Shaping a nanobody against Leptospira NosL

The target is the accessory protein NosL from Leptospira.

Target sequence: MWFKNFKLFLLFFTVVFYNCGEVKPETLSVGEMKCSHCSMSIVDMRFHTQLITYKGKRYHFDAIECSDQFTKQNQIKAKQIWMTNYLNTNEFLSKEKAIVVQSKKIRSPMGGGFAAFKNHEDAFPFQN

Starting nanobody, numbered sequentially rather than by an antibody scheme: QLQLQESGPGLVKPSETLSLTCTVSGGSIGGTFAYWGWIRQPPGKGLEWIGDILPLRSANYNPSLENRVTISVDTSKNQFSLKLSSVTAADTAVYYCAREPPFSVEPLDFDVRGQGTLVTVSS

Every structure and binding change here is a computational prediction, not a measurement.

Is the interaction with the target likely to be reinforced by changing the binder's glycine 31 to serine and leucine 108 to glycine? Prediction: no, likely badly undermined. In the starting design, our first baseline, Gly31 in CDR1 shares a backbone-to-backbone hydrogen bond with target Gln102, while Leu108 in CDR3 makes no lasting contact. The candidate has no reliable bound structure. Either substitution could disturb a loop, since glycine allows backbone shapes that other residues resist.

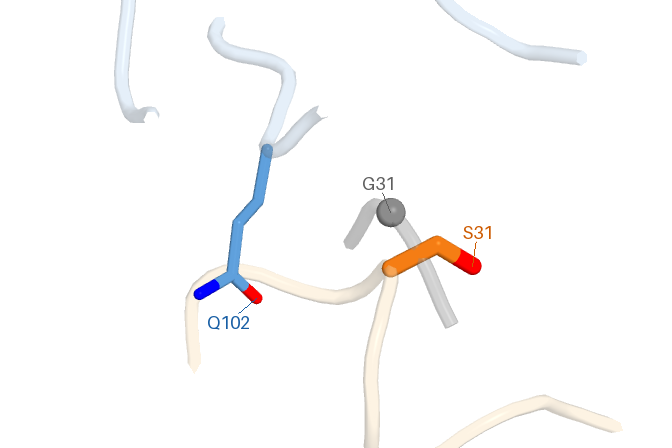
Glycine 31 to serine beside target Gln102, with the old side chain in gray, the new one in orange and the target in blue. In every panel, a dashed line is a polar contact in that particular model; the text counts only contacts that most of the models share.

Would you expect proline 102 to asparagine and phenylalanine 103 to lysine to help this binder engage the target? Prediction: no, they should severely hinder engagement. In CDR3, Pro102 only grazes target Asp68, but Phe103 nestles against target Ser67, Asp68, Ile81, Met83 and Lys95. No convincing complex emerges after the change. Lysine plausibly fits poorly in a partly greasy pocket that already has a positive charge, though losing proline's stiffness may also matter.

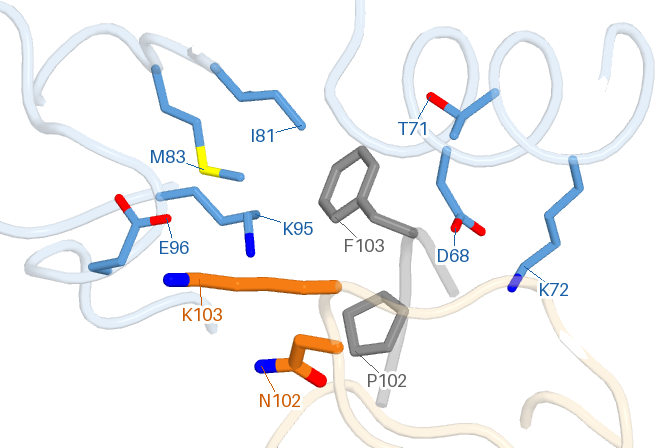
Phenylalanine 103 to lysine and proline 102 to asparagine, overlaid on the baseline pose near target Asp68, Ile81, Met83 and Lys95.

If phenylalanine 103 were changed to tryptophan, would you call the result a stronger or weaker binder? Prediction: stronger. Trp103 keeps the packing against target Asp68, Ile81, Met83 and Lys95, along with the backbone hydrogen bond to Asp68. It also reaches target Ile64 and hydrogen bonds to Ser67. A larger ring carrying an NH donor seems well matched to a hydrophobic pocket with a polar edge. This candidate becomes the baseline.

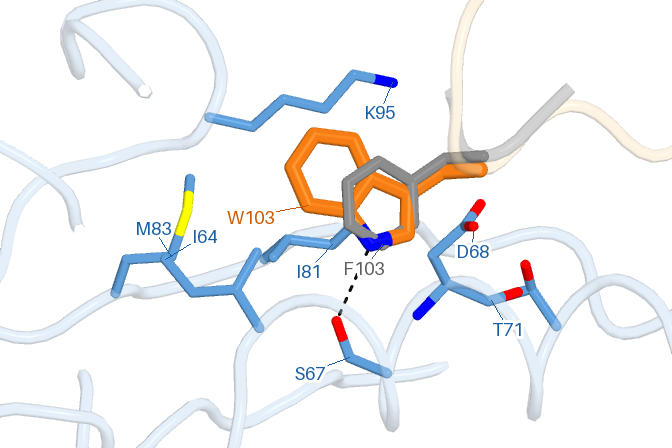
Phenylalanine 103 to tryptophan among target Ile64, Ser67, Asp68, Ile81 and Met83.

Should we expect phenylalanine 33 to tyrosine and proline 55 to leucine to leave binding intact, or change it? Prediction: change it, much for the worse. Tyr33 in CDR1 still lies against target Ile64, Asp68, Val100 and Phe114, and adds a hydrogen bond to Asp68. In CDR2, however, Leu55 gives up proline's backbone hydrogen bond to target Gln102. The binder also loses the bonds from Gly31 to target Gln102 and from Ser104 to target Lys72. These losses may outweigh the gains, which include a salt bridge from binder Glu100 to that lysine.

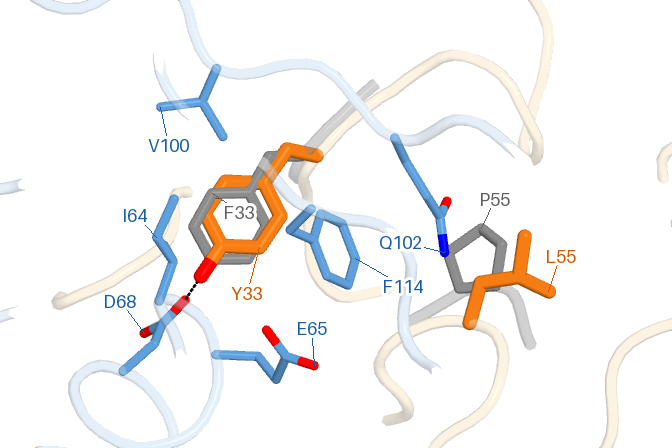
Phenylalanine 33 to tyrosine and proline 55 to leucine, with target Asp68, Val100, Gln102 and Phe114.

Is the interaction likely to be reinforced by phenylalanine 33 to isoleucine, arginine 57 to phenylalanine, valine 105 to glycine and glutamate 106 to aspartate? Prediction: no, likely undermined. Ile33 covers much the same patch as before, and position 106 has little contact to lose. But Phe57 in CDR2 trades a salt bridge with target Glu65 for packing, and Gly105 only brushes the surface valine rests on. Hydrogen bonds from binder Tyr35, Pro55 and Ser104 also disappear, and new salt bridges to target Lys72 apparently do not compensate.

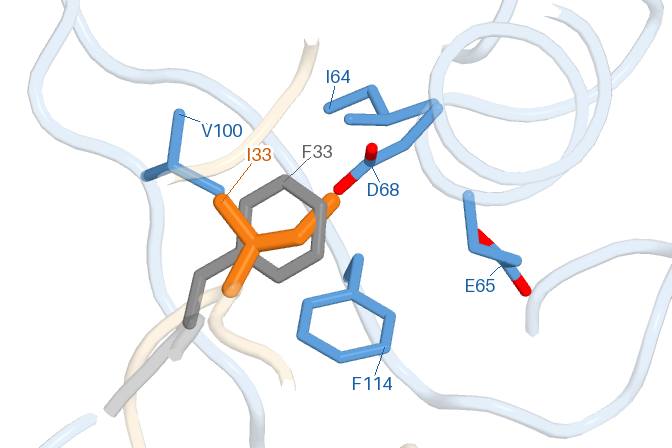
Phenylalanine 33 to isoleucine, with target Ile64, Glu65, Asp68, Val100 and Phe114.

Would you expect arginine 57 to glutamine, proline 102 to asparagine, tryptophan 103 to isoleucine and glutamate 106 to tyrosine to help the binder engage? Prediction: no, they should hinder it greatly. This candidate cannot be placed on the target with confidence. Binder Pro102 and Glu106 make only glancing contacts in the baseline, so the likelier causes are the loss of tryptophan's broad ring and of the charge that pairs with target Glu65.

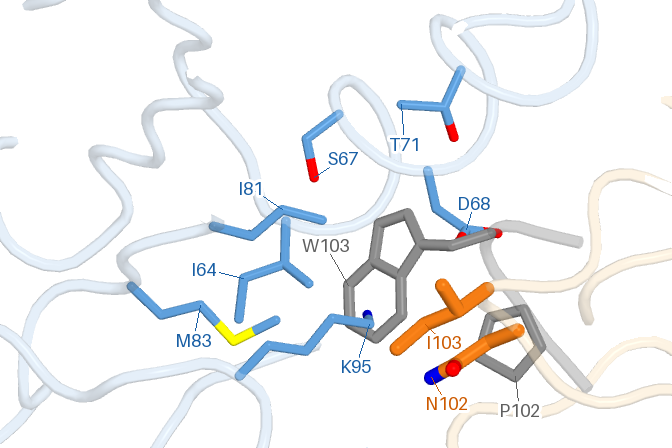
Tryptophan 103 to isoleucine and proline 102 to asparagine, with target Ser67, Asp68, Ile81 and Met83.

With leucine 56 to phenylalanine, arginine 57 to phenylalanine, glutamate 100 to arginine and tryptophan 103 to phenylalanine, is the result a stronger or weaker binder? Prediction: weaker. Phe56 sits more closely against target Gln102, but Phe57 forfeits the salt bridge to target Glu65, and Phe103 lacks tryptophan's hydrogen bond to target Ser67 and its reach to Ile64. Arg100 in CDR3 also brings a positive charge near target Lys72, which probably repels it. Any of these three drawbacks could contribute.

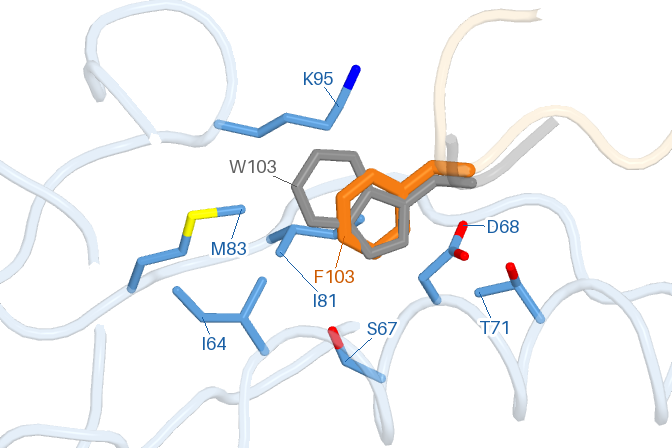
Tryptophan 103 to phenylalanine, with target Ile64, Ser67, Ile81 and Met83.

Should we expect valine 105 to glycine, on its own, to leave binding intact or change it? Prediction: change it, for the worse. Val105 in CDR3 leans on target Thr71, Gln75 and Lys77, where a helix gives way to a loop. Glycine hardly reaches this surface, and neighboring binder Ser104 loses its backbone hydrogen bond to target Lys72. A side chain here probably both fills space and steadies the binder's loop.

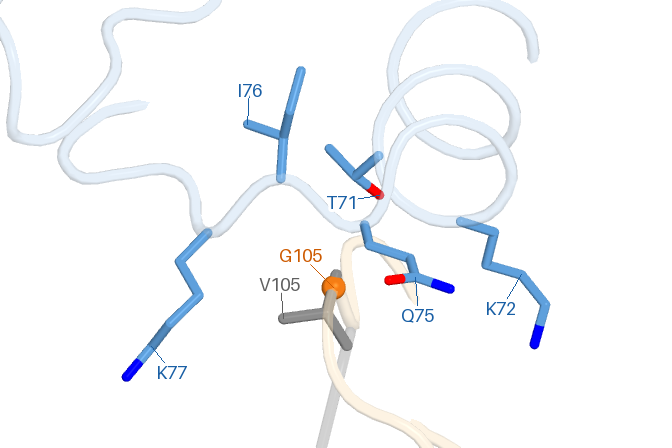
Valine 105 to glycine, with target Thr71, Lys72, Gln75 and Lys77.

Is the interaction likely to be reinforced by tyrosine 35 to serine? Prediction: no, likely severely undermined. Tyr35 in CDR1 hydrogen bonds to Asp68 on the target helix and rests against both Asp68 and Lys72. With serine, no dependable binding arrangement appears. Serine keeps a hydroxyl, but is presumably too short to put it in the same place or to replace the ring's packing.

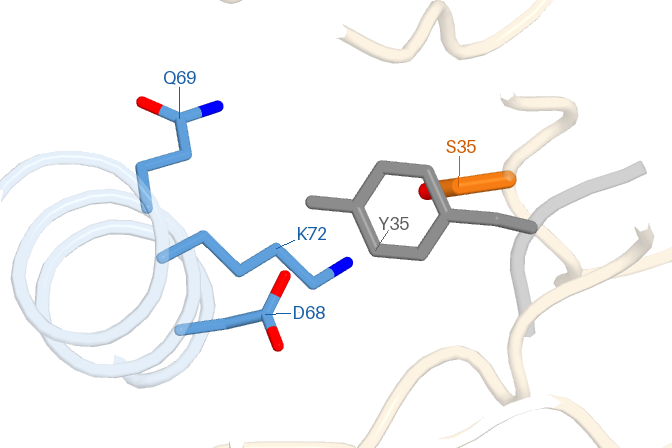
Tyrosine 35 to serine, with target Asp68, Gln69 and Lys72.

Would you expect tyrosine 35 to asparagine and serine 104 to threonine to help the binder engage? Prediction: yes, they should help. Asn35 gives up the ring's packing but hydrogen bonds to both target Asp68 and Gln69, as an amide can donate and accept. Thr104 loses serine's backbone bond to target Lys72, and Trp103 slips off target Ile64. Meanwhile, binder Asp52 forms a salt bridge with that lysine and Gly31 bonds further to target Gln102. The rearranged polar network may explain the gain, and the two substitutions enter the baseline together.

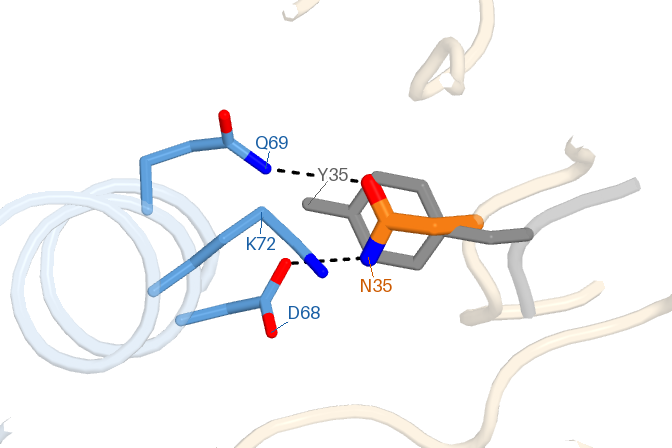
Tyrosine 35 to asparagine, with target Asp68, Gln69 and Lys72.

If we changed asparagine 35 to isoleucine and glutamate 106 to phenylalanine, would the binder be stronger or weaker? Prediction: far weaker. There is no trustworthy complex to inspect, but isoleucine's side chain cannot replace asparagine's hydrogen bonds to target Asp68 and Gln69. Glu106 only skims target Lys77, which makes position 35 the more likely cause, although the pair cannot be separated.

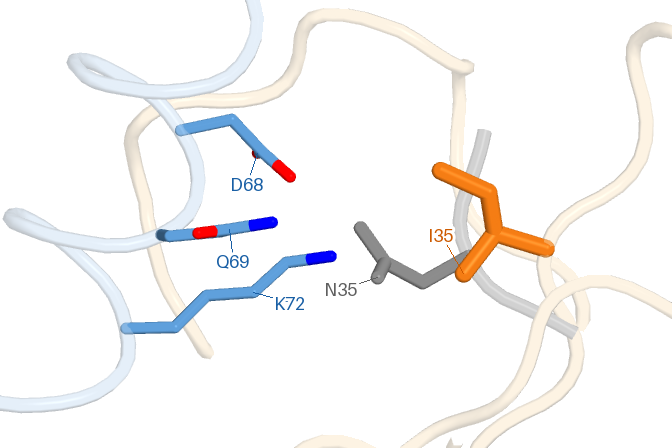
Asparagine 35 to isoleucine, with target Asp68, Gln69 and Lys72.

Should we expect asparagine 35 to histidine, arginine 57 to glycine, glutamate 100 to glutamine and valine 105 to proline to leave binding intact, or change it? Prediction: change it, for the better. His35 hydrogen bonds to target Asp68 and restores ring packing against Asp68 and Lys72. Pro105 keeps valine's contacts and adds target Ile76, while Trp103 regains target Ile64. Gln100 holds target Lys72 by a hydrogen bond in place of a salt bridge. Gly57 leaves the target, so arginine's salt bridge to target Glu65 appears dispensable in this setting. All four substitutions are carried forward, with the credit shared.

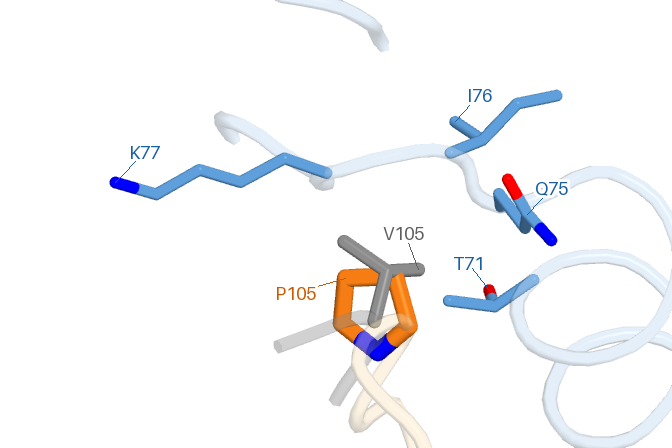
Valine 105 to proline, with target Thr71, Gln75, Ile76 and Lys77.

Is the interaction likely to be reinforced by glycine 31 to serine, histidine 35 to alanine, proline 102 to lysine and tryptophan 103 to glutamine? Prediction: no, likely drastically undermined. The candidate finds no clear seat on the target. Alanine cannot make histidine's bond to target Asp68, and glutamine offers little hydrophobic surface to target Ile81 and Met83. Removing both rings is a plausible cause, and replacing the glycine and proline may also reshape their loops.

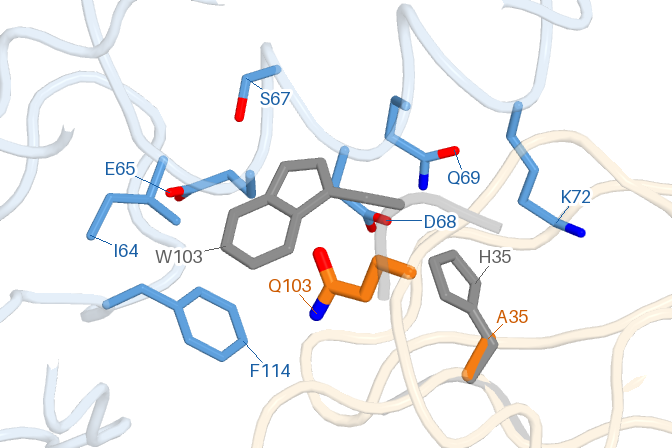
Tryptophan 103 to glutamine and histidine 35 to alanine, overlaid on the baseline pose near target Ile64, Ser67, Asp68 and Lys72.

Would you expect histidine 35 to threonine to help the binder engage? Prediction: no, it should hinder engagement. Thr35 still touches target Lys72 but neither bonds to nor rests against Asp68, perhaps because it is too short. The effect also spreads into CDR3, where Trp103 loses its packing with target Ile64 and Pro105 with target Thr71.

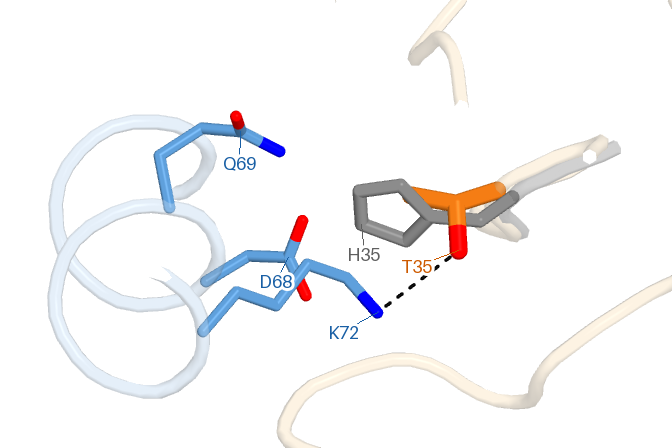
Histidine 35 to threonine, with target Asp68, Gln69 and Lys72.

If we returned histidine 35 to tyrosine and proline 105 to valine, would you call the binder stronger or weaker? Prediction: weaker. Tyr35 looks well connected, bonding to target Asp68 and Gln69, and binder Leu56 gains contact with target Gln102. Yet binder Asp52 loses its salt bridge to target Lys72, and binder Asn60 lets go of target Gln69 and Lys72. Val105 retains only target Gln75 from proline's patch. The bulkier ring may displace its neighbors, or the loop may fit less well without proline.

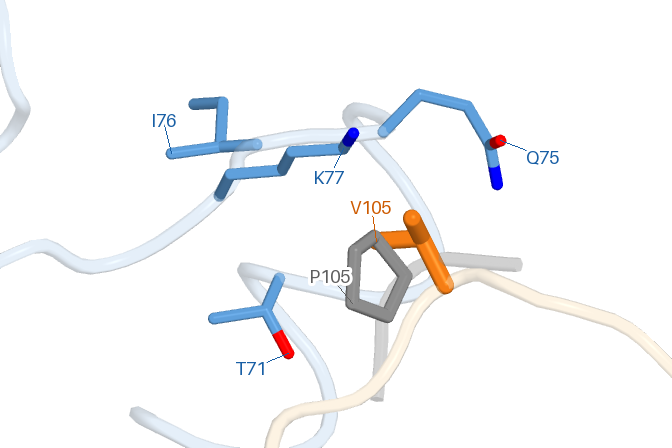
Proline 105 to valine, with target Thr71, Gln75, Ile76 and Lys77.

Should we expect histidine 35 to glutamine to leave binding intact, or change it? Prediction: change it, greatly for the worse. Gln35 keeps the hydrogen bond to target Asp68 and the contact with Lys72, but no longer packs against the aspartate, and Trp103 again loses target Ile64. That hydrogen bond alone seems insufficient. Still, these modest contact changes do not explain why glutamine fares so much worse than threonine.

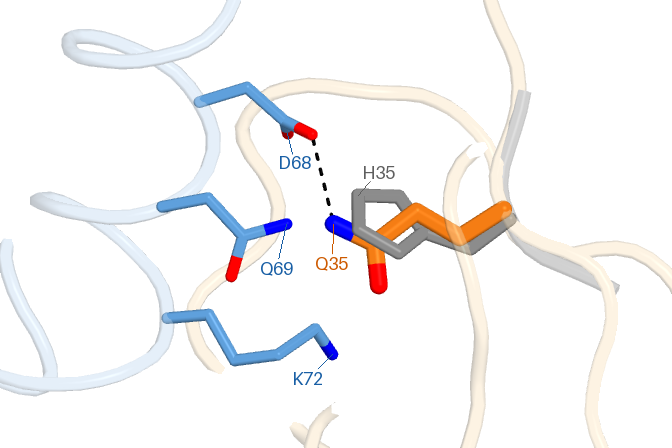
Histidine 35 to glutamine, with target Asp68, Gln69 and Lys72.

Is the interaction likely to be reinforced by leucine 54 to isoleucine? Prediction: no, likely left about as it is. Both side chains sit against target Phe114 from CDR2. They match in size and are similarly hydrophobic, so this contact seems indifferent to where the chain branches. The baseline keeps leucine.

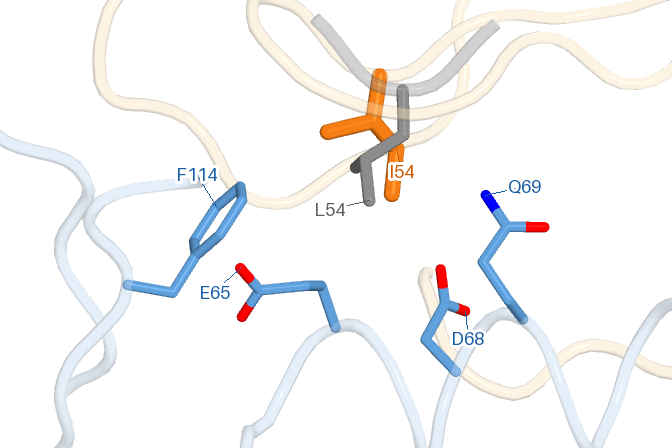
Leucine 54 to isoleucine, with target Glu65, Asp68, Gln69 and Phe114.

The best design overall carries tyrosine 35 to histidine, arginine 57 to glycine, glutamate 100 to glutamine, phenylalanine 103 to tryptophan, serine 104 to threonine and valine 105 to proline. It is predicted to bind far better than the start, with a confidently modelled interface.

Final sequence: QLQLQESGPGLVKPSETLSLTCTVSGGSIGGTFAHWGWIRQPPGKGLEWIGDILPLGSANYNPSLENRVTISVDTSKNQFSLKLSSVTAADTAVYYCARQPPWTPEPLDFDVRGQGTLVTVSS

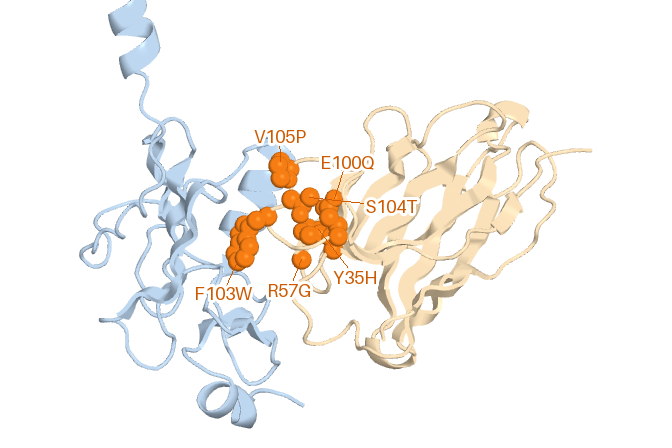
The whole final complex, with the target in pale blue, the binder in pale orange and the side chains that differ from the start as orange spheres.

The predictions favor a binder that grips the target helix around Asp68 and Lys72. At binder position 103 they prefer tryptophan, the only improvement shown in isolation, which covers target Ile64, Ile81 and Met83 while bonding to Ser67. At position 35 they favor histidine, a compact ring that both packs and bonds to target Asp68. Asparagine and tyrosine are workable there, whereas serine, threonine and glutamine each cost predicted binding. Position 105 suits a compact nonpolar residue, proline in the best design, against target Thr71 and the following loop.

Around that core, the favored binder keeps hydrophobic side chains at 33 and 54 against target Phe114, preserves the backbone bonds from Gly31 and Pro55 to target Gln102, and offers target Lys72 acidic or neutral polar partners such as Asp52, Asn60 and Gln100. The predictions argue against glycine at binder position 105 and, less certainly because these come with other substitutions, against a nonaromatic residue at 103, a purely aliphatic one at 35 or a positive charge at 100.